Side-chain replacements in a minibinder against a bacterial DsrE/DsrF-like protein

A phenylalanine on a helix marks the site studied here on the target, a bacterial DsrE/DsrF-like domain containing protein. The binder is a 92-residue miniprotein. All structures and binding effects described below are computed and, however plausible, have not been measured.

Target sequence: MNKLFVLWKTDNLIDIEQMVIPYIHHSKKMGWWDEIEVMIWGASQKVVANNFSIKVDIEAMKHDGIKFNACKSCSDNLCVSNELSALGVDVVYTGEILTDRLQSDEYKVITF

Starting binder sequence: DIGFRMTIRHYIDPRDGKRVFIVTVTAYKDNHNDPGGFTPEEAEELIKEMIEELREEWKQYARDRGISIDIEITAELNEDGNVEVVAETKIN

Predicted complex (target, then binder):
Amino acid sequence: MNKLFVLWKTDNLIDIEQMVIPYIHHSKKMGWWDEIEVMIWGASQKVVANNFSIKVDIEAMKHDGIKFNACKSCSDNLCVSNELSALGVDVVYTGEILTDRLQSDEYKVITF
Amino acid sequence: DIGFRMTIRHYIDPRDGKRVFIVTVTAYKDNHNDPGGFTPEEAEELIKEMIEELREEWKQYARDRGISIDIEITAELNEDGNVEVVAETKIN
């Protein structure tokens, strides 16, 4: 079973639109990964909270079976927890999740 | 002050297999001084602005991706005194 864990931190719109979202979405749709889990961690949260096109893309990815969570400490500090929750992003404390995915033999981990 | 909420939902139209997004934007007054919400006059002007903005967001989304979309937008002042604008957008 091929599992990808994505730590998405970048707030660079060019990279998000040209690389991050296209790879995550396309690779899932092509079946290259059986599971993709995305953690929205840090500055990326403000871009997701404020960008219509990215919200639409996340909704499509979520319905195509991609899982999204977000660091609650970050989202509370950035005041975007409500926006992320409204998109169906699982807003939780993420330290143990990230550590588990990094230590696991089940996941390949990439950071954007 | 005016607060806004947005939700986005998505389904696949079983008749043709195309994606359909439903974007709901709700505007509300977020202070105690306006317990009844928007008046019809306030709502009319706000609805025009919200429709124009949401339509442009969708048009930009389509232009950036080189795709064709069909947009239907409805709006109302609801019983809670909030303005609700709904875009149903089909990706061709």
């Amino acid at each position: 079973m091929n599992k990808l864990f994505v730590l998405w931190k970048t707030d660079n719109l060019i990279d998000i639109e040209q690389m991050v979202i296209p790879y995550i979405h396309h690779s899932k749709k092509m079946g290259w990964w059986d599971e993709i889990e995305v953690m929205i961690w840090g500055a990326s949260q403000k871009v997701v909270a404020n960008n219509f096109s990215i919200k639409v893309d996340i909704e499509a990815m979520k319905h195509d079976g991609i899982k999204f969570n977000a660091c609650k400490s970050c989202s509370d500090n950035l005041c975007v927890s409500n926006e992320l929750s409204a998109l169906g992003v699982d807003v939780v404390y993420t330290g143990e999740i990230l550590t588990d995915r990094l230590q696991s033999d089940e996941y390949k981990v990439i950071t954007f | 002050d005016i607060g806004f909420r947005m939700t986005i939902r998505h389904y696949i139209d079983p008749r043709d297999g195309k994606r359909v997004f439903i974007v709901t934007v709700t505007a509300y007054k977020d202070n105690h001084n306006d317990p009844g919400g928007f008046t019809p006059e306030e709502a009319e002007e706000l609805i025009k602005e919200m429709i124009e903005e949401l339509r442009e967001e969708w048009k930009q989304y389509a232009r950036d991706r080189g795709i064709s979309i069909d947009i239907e937008i409805t709006a109302e002042l609801n019983e809670d005194g909030n303005v609700e604008v709904v875009a149903e957008t089909k990706i061709n």

In the starting model, that phenylalanine, target F52, is surrounded by M6 from the binder's first strand, V23 from its second strand, and L54, E57 and W58 from its first helix. Binder I8, H10 and F21 cover the adjoining target surface, while binder R19 and R65 pair with target aspartates. Each round is compared with the reference, the best design so far, and replacements are carried forward only where stated.

Round 1 tests F21->E, and the predicted verdict is a loss. On the binder's second strand, the phenylalanine rests against target V56, E59 and A60. Glutamate only grazes E59, and binder H10 also loses its packing and backbone hydrogen bond with that residue. A carboxylate probably suits neither the nonpolar side chains nor the neighbouring acid.

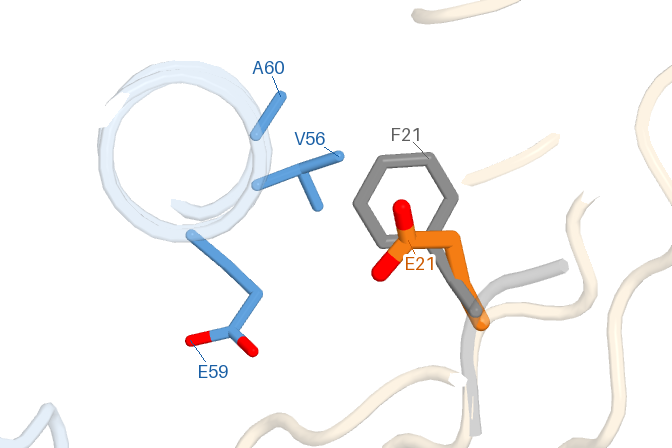
F21->E beside target V56, E59 and A60, with the old side chain in gray, the new one in orange and target residues in blue. Each close-up shows one of several predicted models, with close polar atoms joined by dashes; the text goes by what most predictions agree on, which may be fewer bonds.

Round 2 assesses F21->Y, and the variant is predicted to bind about as strongly as the reference. Tyrosine stays against target V56 and E59, although it no longer reaches A60. Keeping an aromatic ring appears sufficient, with no evident benefit from the hydroxyl.

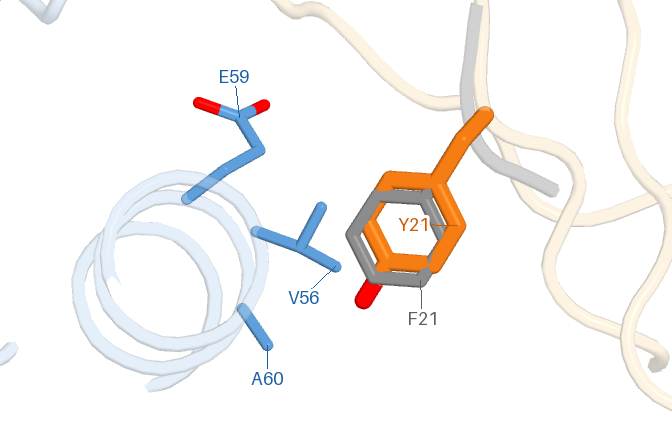
F21->Y beside target V56, E59 and A60.

If E57->K/Y61->R is made, as in round 3, predicted binding goes down. Binder K57 still lies against target F52. Binder Y61 contacts target S53 and V56 and hydrogen-bonds to target D57; arginine keeps the packing, hydrogen-bonds to S53 and forms a salt bridge with the aspartate. These apparently favorable contacts do not explain the loss, and neither replacement can be singled out.

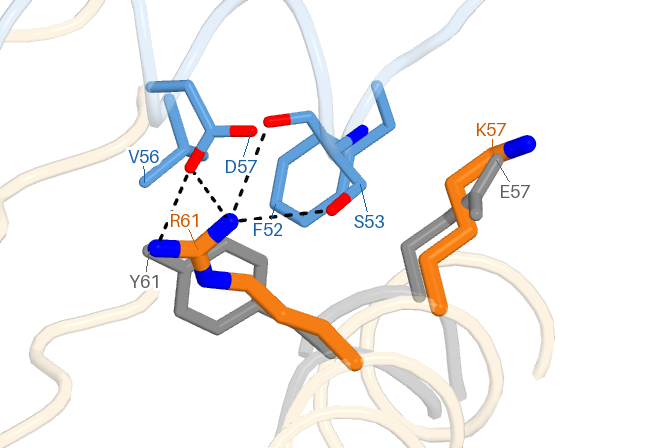
E57->K/Y61->R with target F52, S53, V56 and D57.

Round 4 tests E57->V/R65->Q, and the computed result is a loss. Valine maintains the contact with target F52, whereas glutamine, farther along the binder helix, gives up the salt bridge to target D57. The missing charge pair or valine's low helix propensity could contribute, but this round cannot separate them.

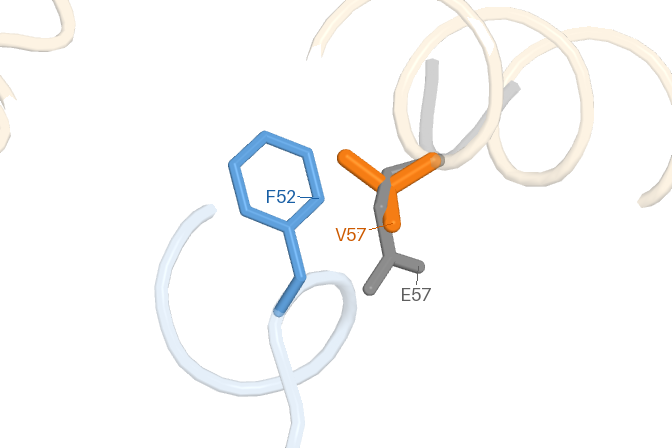
E57->V, one of the paired replacements, beside target F52.

Round 5 assesses L54->W/Y61->L, a variant predicted to bind far more weakly than the reference. Originally, binder L54 touches target F52, and binder Y61 engages target S53, V56 and D57. The variant cannot be placed reliably on the target, so its contacts are unknown. Crowding by tryptophan and removal of the tyrosine's ring and hydrogen bond are both possible causes.

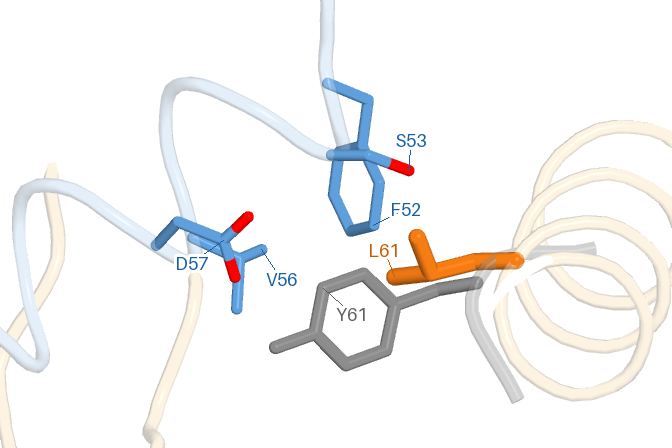
Y61->L, with the variant laid onto the earlier design's pose, near target F52, S53, V56 and D57.

With R65->S in round 6, predicted binding stays about level. The short serine makes no lasting contact with the target, so the salt bridge to target D57 appears dispensable. This casts some suspicion on the valine in round 4, although serine and glutamine need not behave alike.

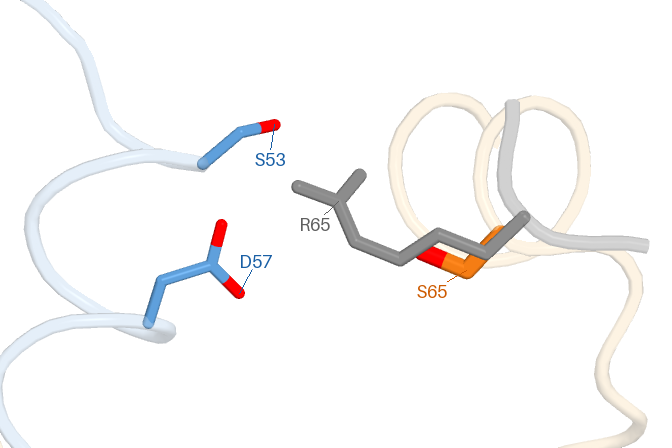
R65->S near target S53 and D57.

Round 7 tests R19->K, and the predicted verdict is neutral. On the binder's second strand, arginine pairs with target D64, while lysine keeps the charge but only brushes target A60. This salt bridge also seems to add little, as is common for charge pairs exposed to water.

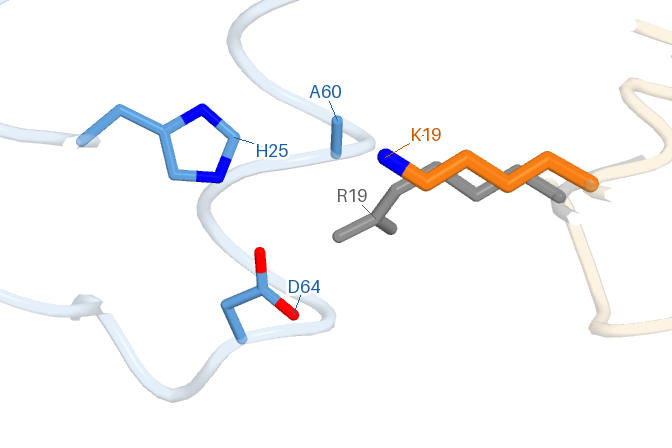
R19->K with target H25, A60 and D64.

Round 8 assesses I8->G, and modelled binding is far weaker than that of the reference. The first-strand isoleucine fits among target K55, V56, E59 and L87, whereas glycine scarcely reaches E59. Binder M6 picks up target K55, but binder H10 loses its backbone hydrogen bond and binder V23 parts from target F52. Removing the side chain probably leaves a cavity and may loosen the strand.

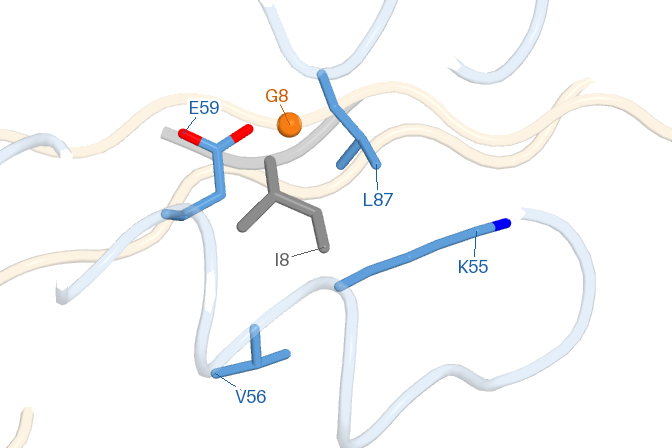
I8->G among target K55, V56, E59 and L87.

When R65->P is made in round 9, predicted binding falls. Proline abandons the salt bridge to target D57 and forms no stable contact in its place. Serine does the same without penalty, so the likelier cause is the backbone: proline lacks an amide hydrogen and may distort the binder helix.

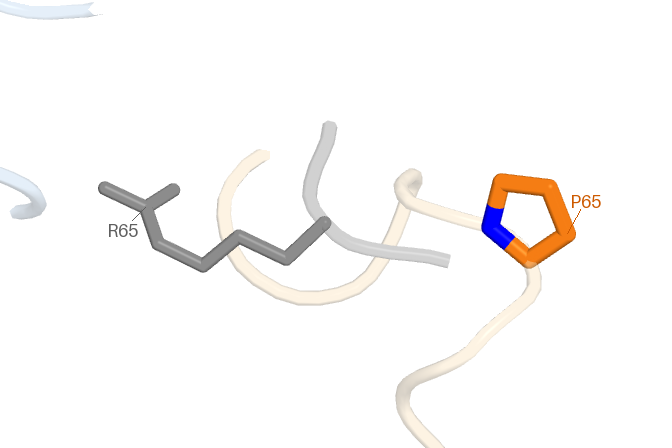
R65->P, with the old binder laid onto the new pose and no target residue close enough to be drawn.

Round 10 tests R65->H, and the computed effect is neutral. Histidine exchanges the salt bridge with target D57 for a hydrogen bond to the same residue, consistent with a position that needs no full positive charge. The starting design remains the reference.

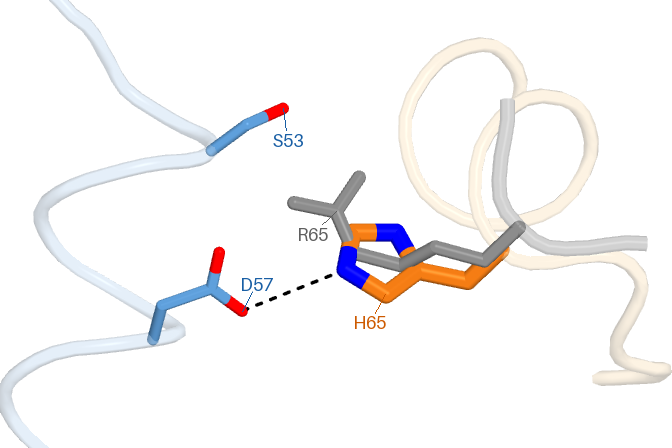
R65->H near target S53 and D57.

Round 11 assesses R5->L, and the variant is predicted to bind more strongly than the reference. Arginine at this first-strand position has no persistent partner on the target. Leucine settles against target N82, E83 and A86, and binder T7 now meets A86 too. A compact nonpolar side chain plausibly suits the alanine methyl and the carbon portions of its polar neighbours, extending the interface along this target helix. The replacement is carried forward.

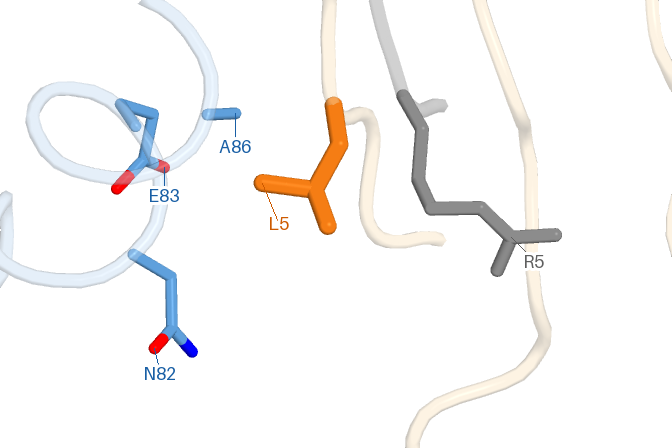
R5->L beside target N82, E83 and A86.

If H10->Y/F21->K is introduced, as in round 12, expected binding drops. Binder H10 lies against target E59 and H63 and hydrogen-bonds to both, while tyrosine retains only the packing with H63. Binder K21 keeps target V56 but loses E59. Both positions thus release the same glutamate, which may explain the result, though their separate shares are unknown.

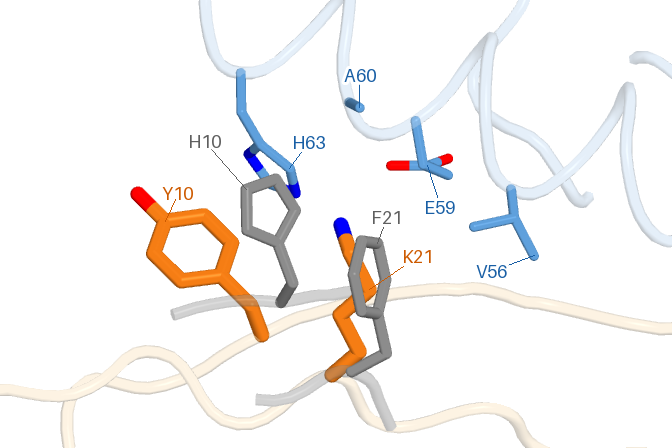
H10->Y/F21->K with target V56, E59, A60 and H63.

Round 13 tests R19->P/E57->D, and the predicted verdict is a gain. In the current reference, binder R19 only skims target H63 and D64, and proline makes no sustained contact. The aspartate at binder position 57 touches target F52 as the glutamate does, while binder L5 loses target E83. The contacts do not account for the improvement, and neither replacement can be credited alone. Both join L5 in the new reference.

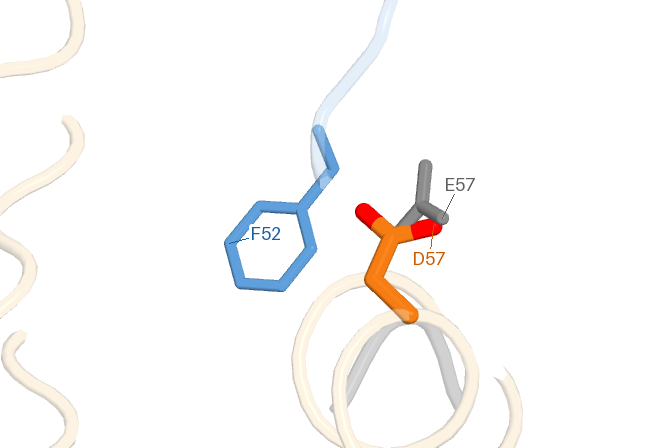
E57->D, one of the paired replacements, beside target F52.

Round 14 assesses W58->I, and the variant is computed to bind far less strongly than the reference. From the binder helix, tryptophan spans target F52 and V56. Isoleucine reaches only F52, and binder I8 also loses touch with target L87. Hydrophobicity alone seems inadequate here; the broad indole ring probably fills space that a smaller, branched side chain cannot.

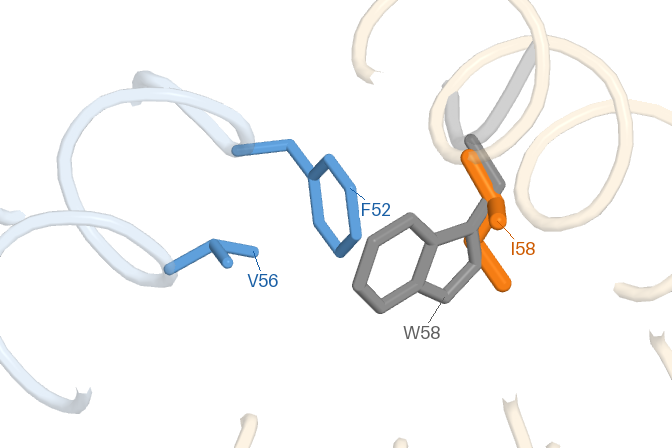
W58->I beside target F52 and V56.

With F21->W in round 15, predicted binding is essentially unchanged. Tryptophan covers target V56 and E59, as phenylalanine does in this reference, and adds A60. Binder L5 regains target E83, but binder H10 loses its backbone hydrogen bond to E59. These shifts may offset one another, and the reference keeps its phenylalanine.

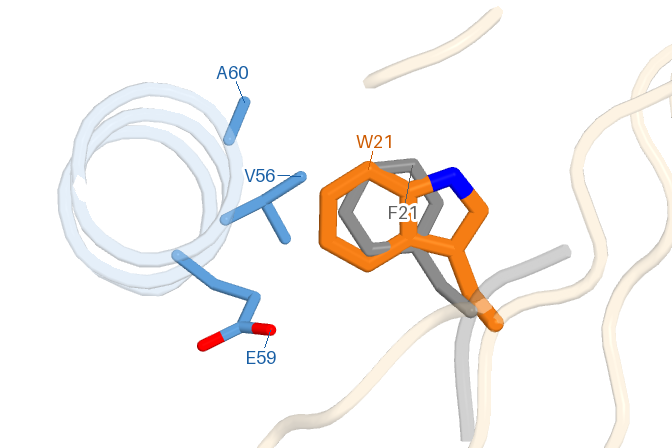
F21->W beside target V56, E59 and A60.

Round 16 tests L5->D/R65->F, and the prediction is a large loss. Leucine's packing against target N82 and A86 gives way to a marginal contact between aspartate and N82. Phenylalanine hardly meets target D57, the arginine's former partner. Since binder position 65 tolerates serine and histidine, an acid placed near target E83 is the more suspect change, but it is not tested alone.

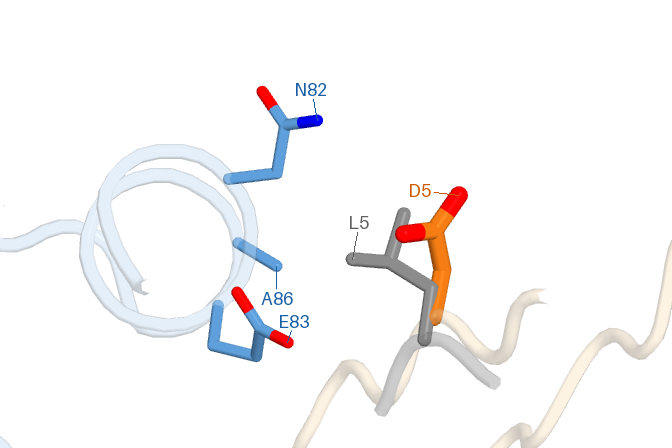
L5->D, one of the paired replacements, near target N82, E83 and A86.

Round 17 assesses I8->V, and modelled binding is stronger than that of the reference. Valine, one carbon smaller, gives up target V56 while holding K55, E59 and L87. Binder L5 recovers target E83, and binder H10 gains a hydrogen bond to target H63. Unlike glycine, valine preserves a branched, strand-favoring side chain, and its smaller size may let the neighbours seat better. It is carried forward.

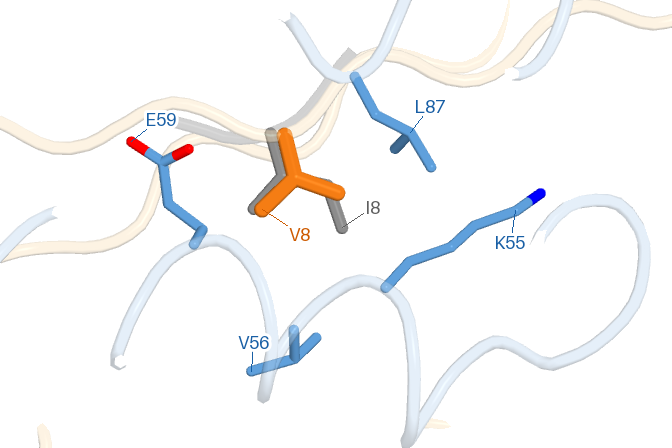
I8->V among target K55, V56, E59 and L87.

When H10->N is made in round 18, predicted binding holds about steady. Asparagine preserves the packing against target E59 and H63, the backbone hydrogen bond to E59 and the bond to H63, though not the side-chain bond to E59. Binder V8 loses target L87, and binder R9 loses a hydrogen bond to the backbone of target A86. The amide apparently covers much of histidine's role, but the reference stays as it is.

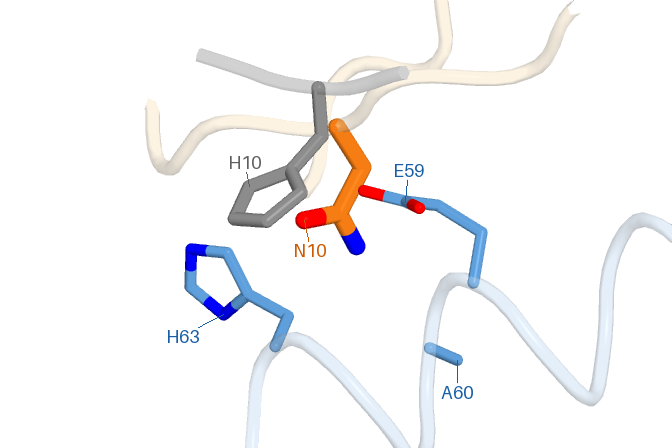
H10->N with target E59, A60 and H63.

Round 19 tests L5->R, and the computed verdict is a large loss. Restoring the original arginine trades packing on target N82, E83 and A86 for a glancing contact with A86, and binder F21 loses target A60. This reversal of round 11 supports the inference that the patch prefers a nonpolar partner to a long, charged one.

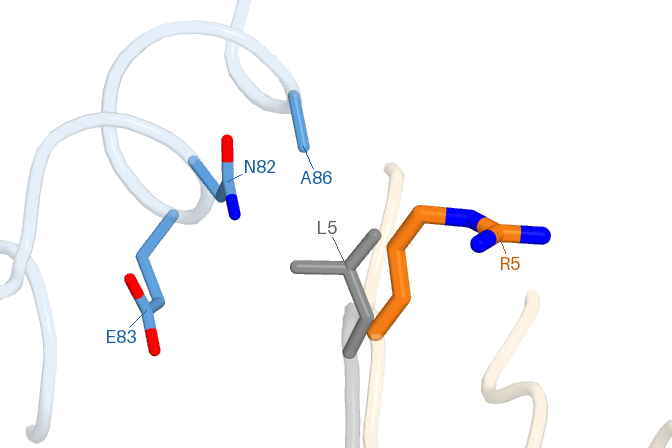
L5->R beside target N82, E83 and A86.

The best design overall is the one from round 17, carrying R5->L/I8->V/R19->P/E57->D. It is predicted to bind far better than the starting design, and its interface is modelled with confidence.

Final binder sequence: DIGFLMTVRHYIDPRDGKPVFIVTVTAYKDNHNDPGGFTPEEAEELIKEMIEELREDWKQYARDRGISIDIEITAELNEDGNVEVVAETKIN

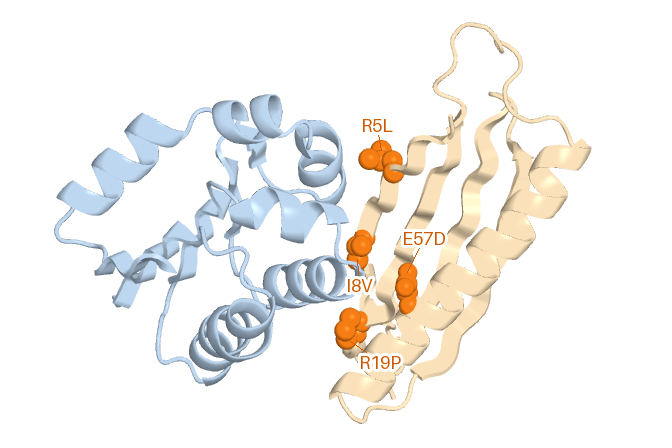
The whole final complex, with the target in pale blue, the binder in pale orange and side chains that differ from the start as orange spheres.

The predictions favor a binder that covers this site with well-fitted nonpolar side chains. On the first strand, they favor leucine at position 5 against target N82, E83 and A86, and a branched residue at position 8, valine ahead of isoleucine, against target K55, E59 and L87. Binder position 21 accepts phenylalanine, tyrosine or tryptophan over target V56 and E59, while position 58 does far better with tryptophan than isoleucine across target F52 and V56. Histidine or asparagine at binder position 10 supplies hydrogen bonds to target E59 and H63. Binder L54 and Y61 are best retained, and binder P19 and D57 are favored together, although the evidence for all four comes from paired replacements.

The predictions disfavor charged residues at binder positions 5 and 21, glycine at position 8 and proline at helical position 65. The salt bridges to target D57 and D64 can each be given up at little computed cost, so this target appears to reward close packing more than it does those charge pairs.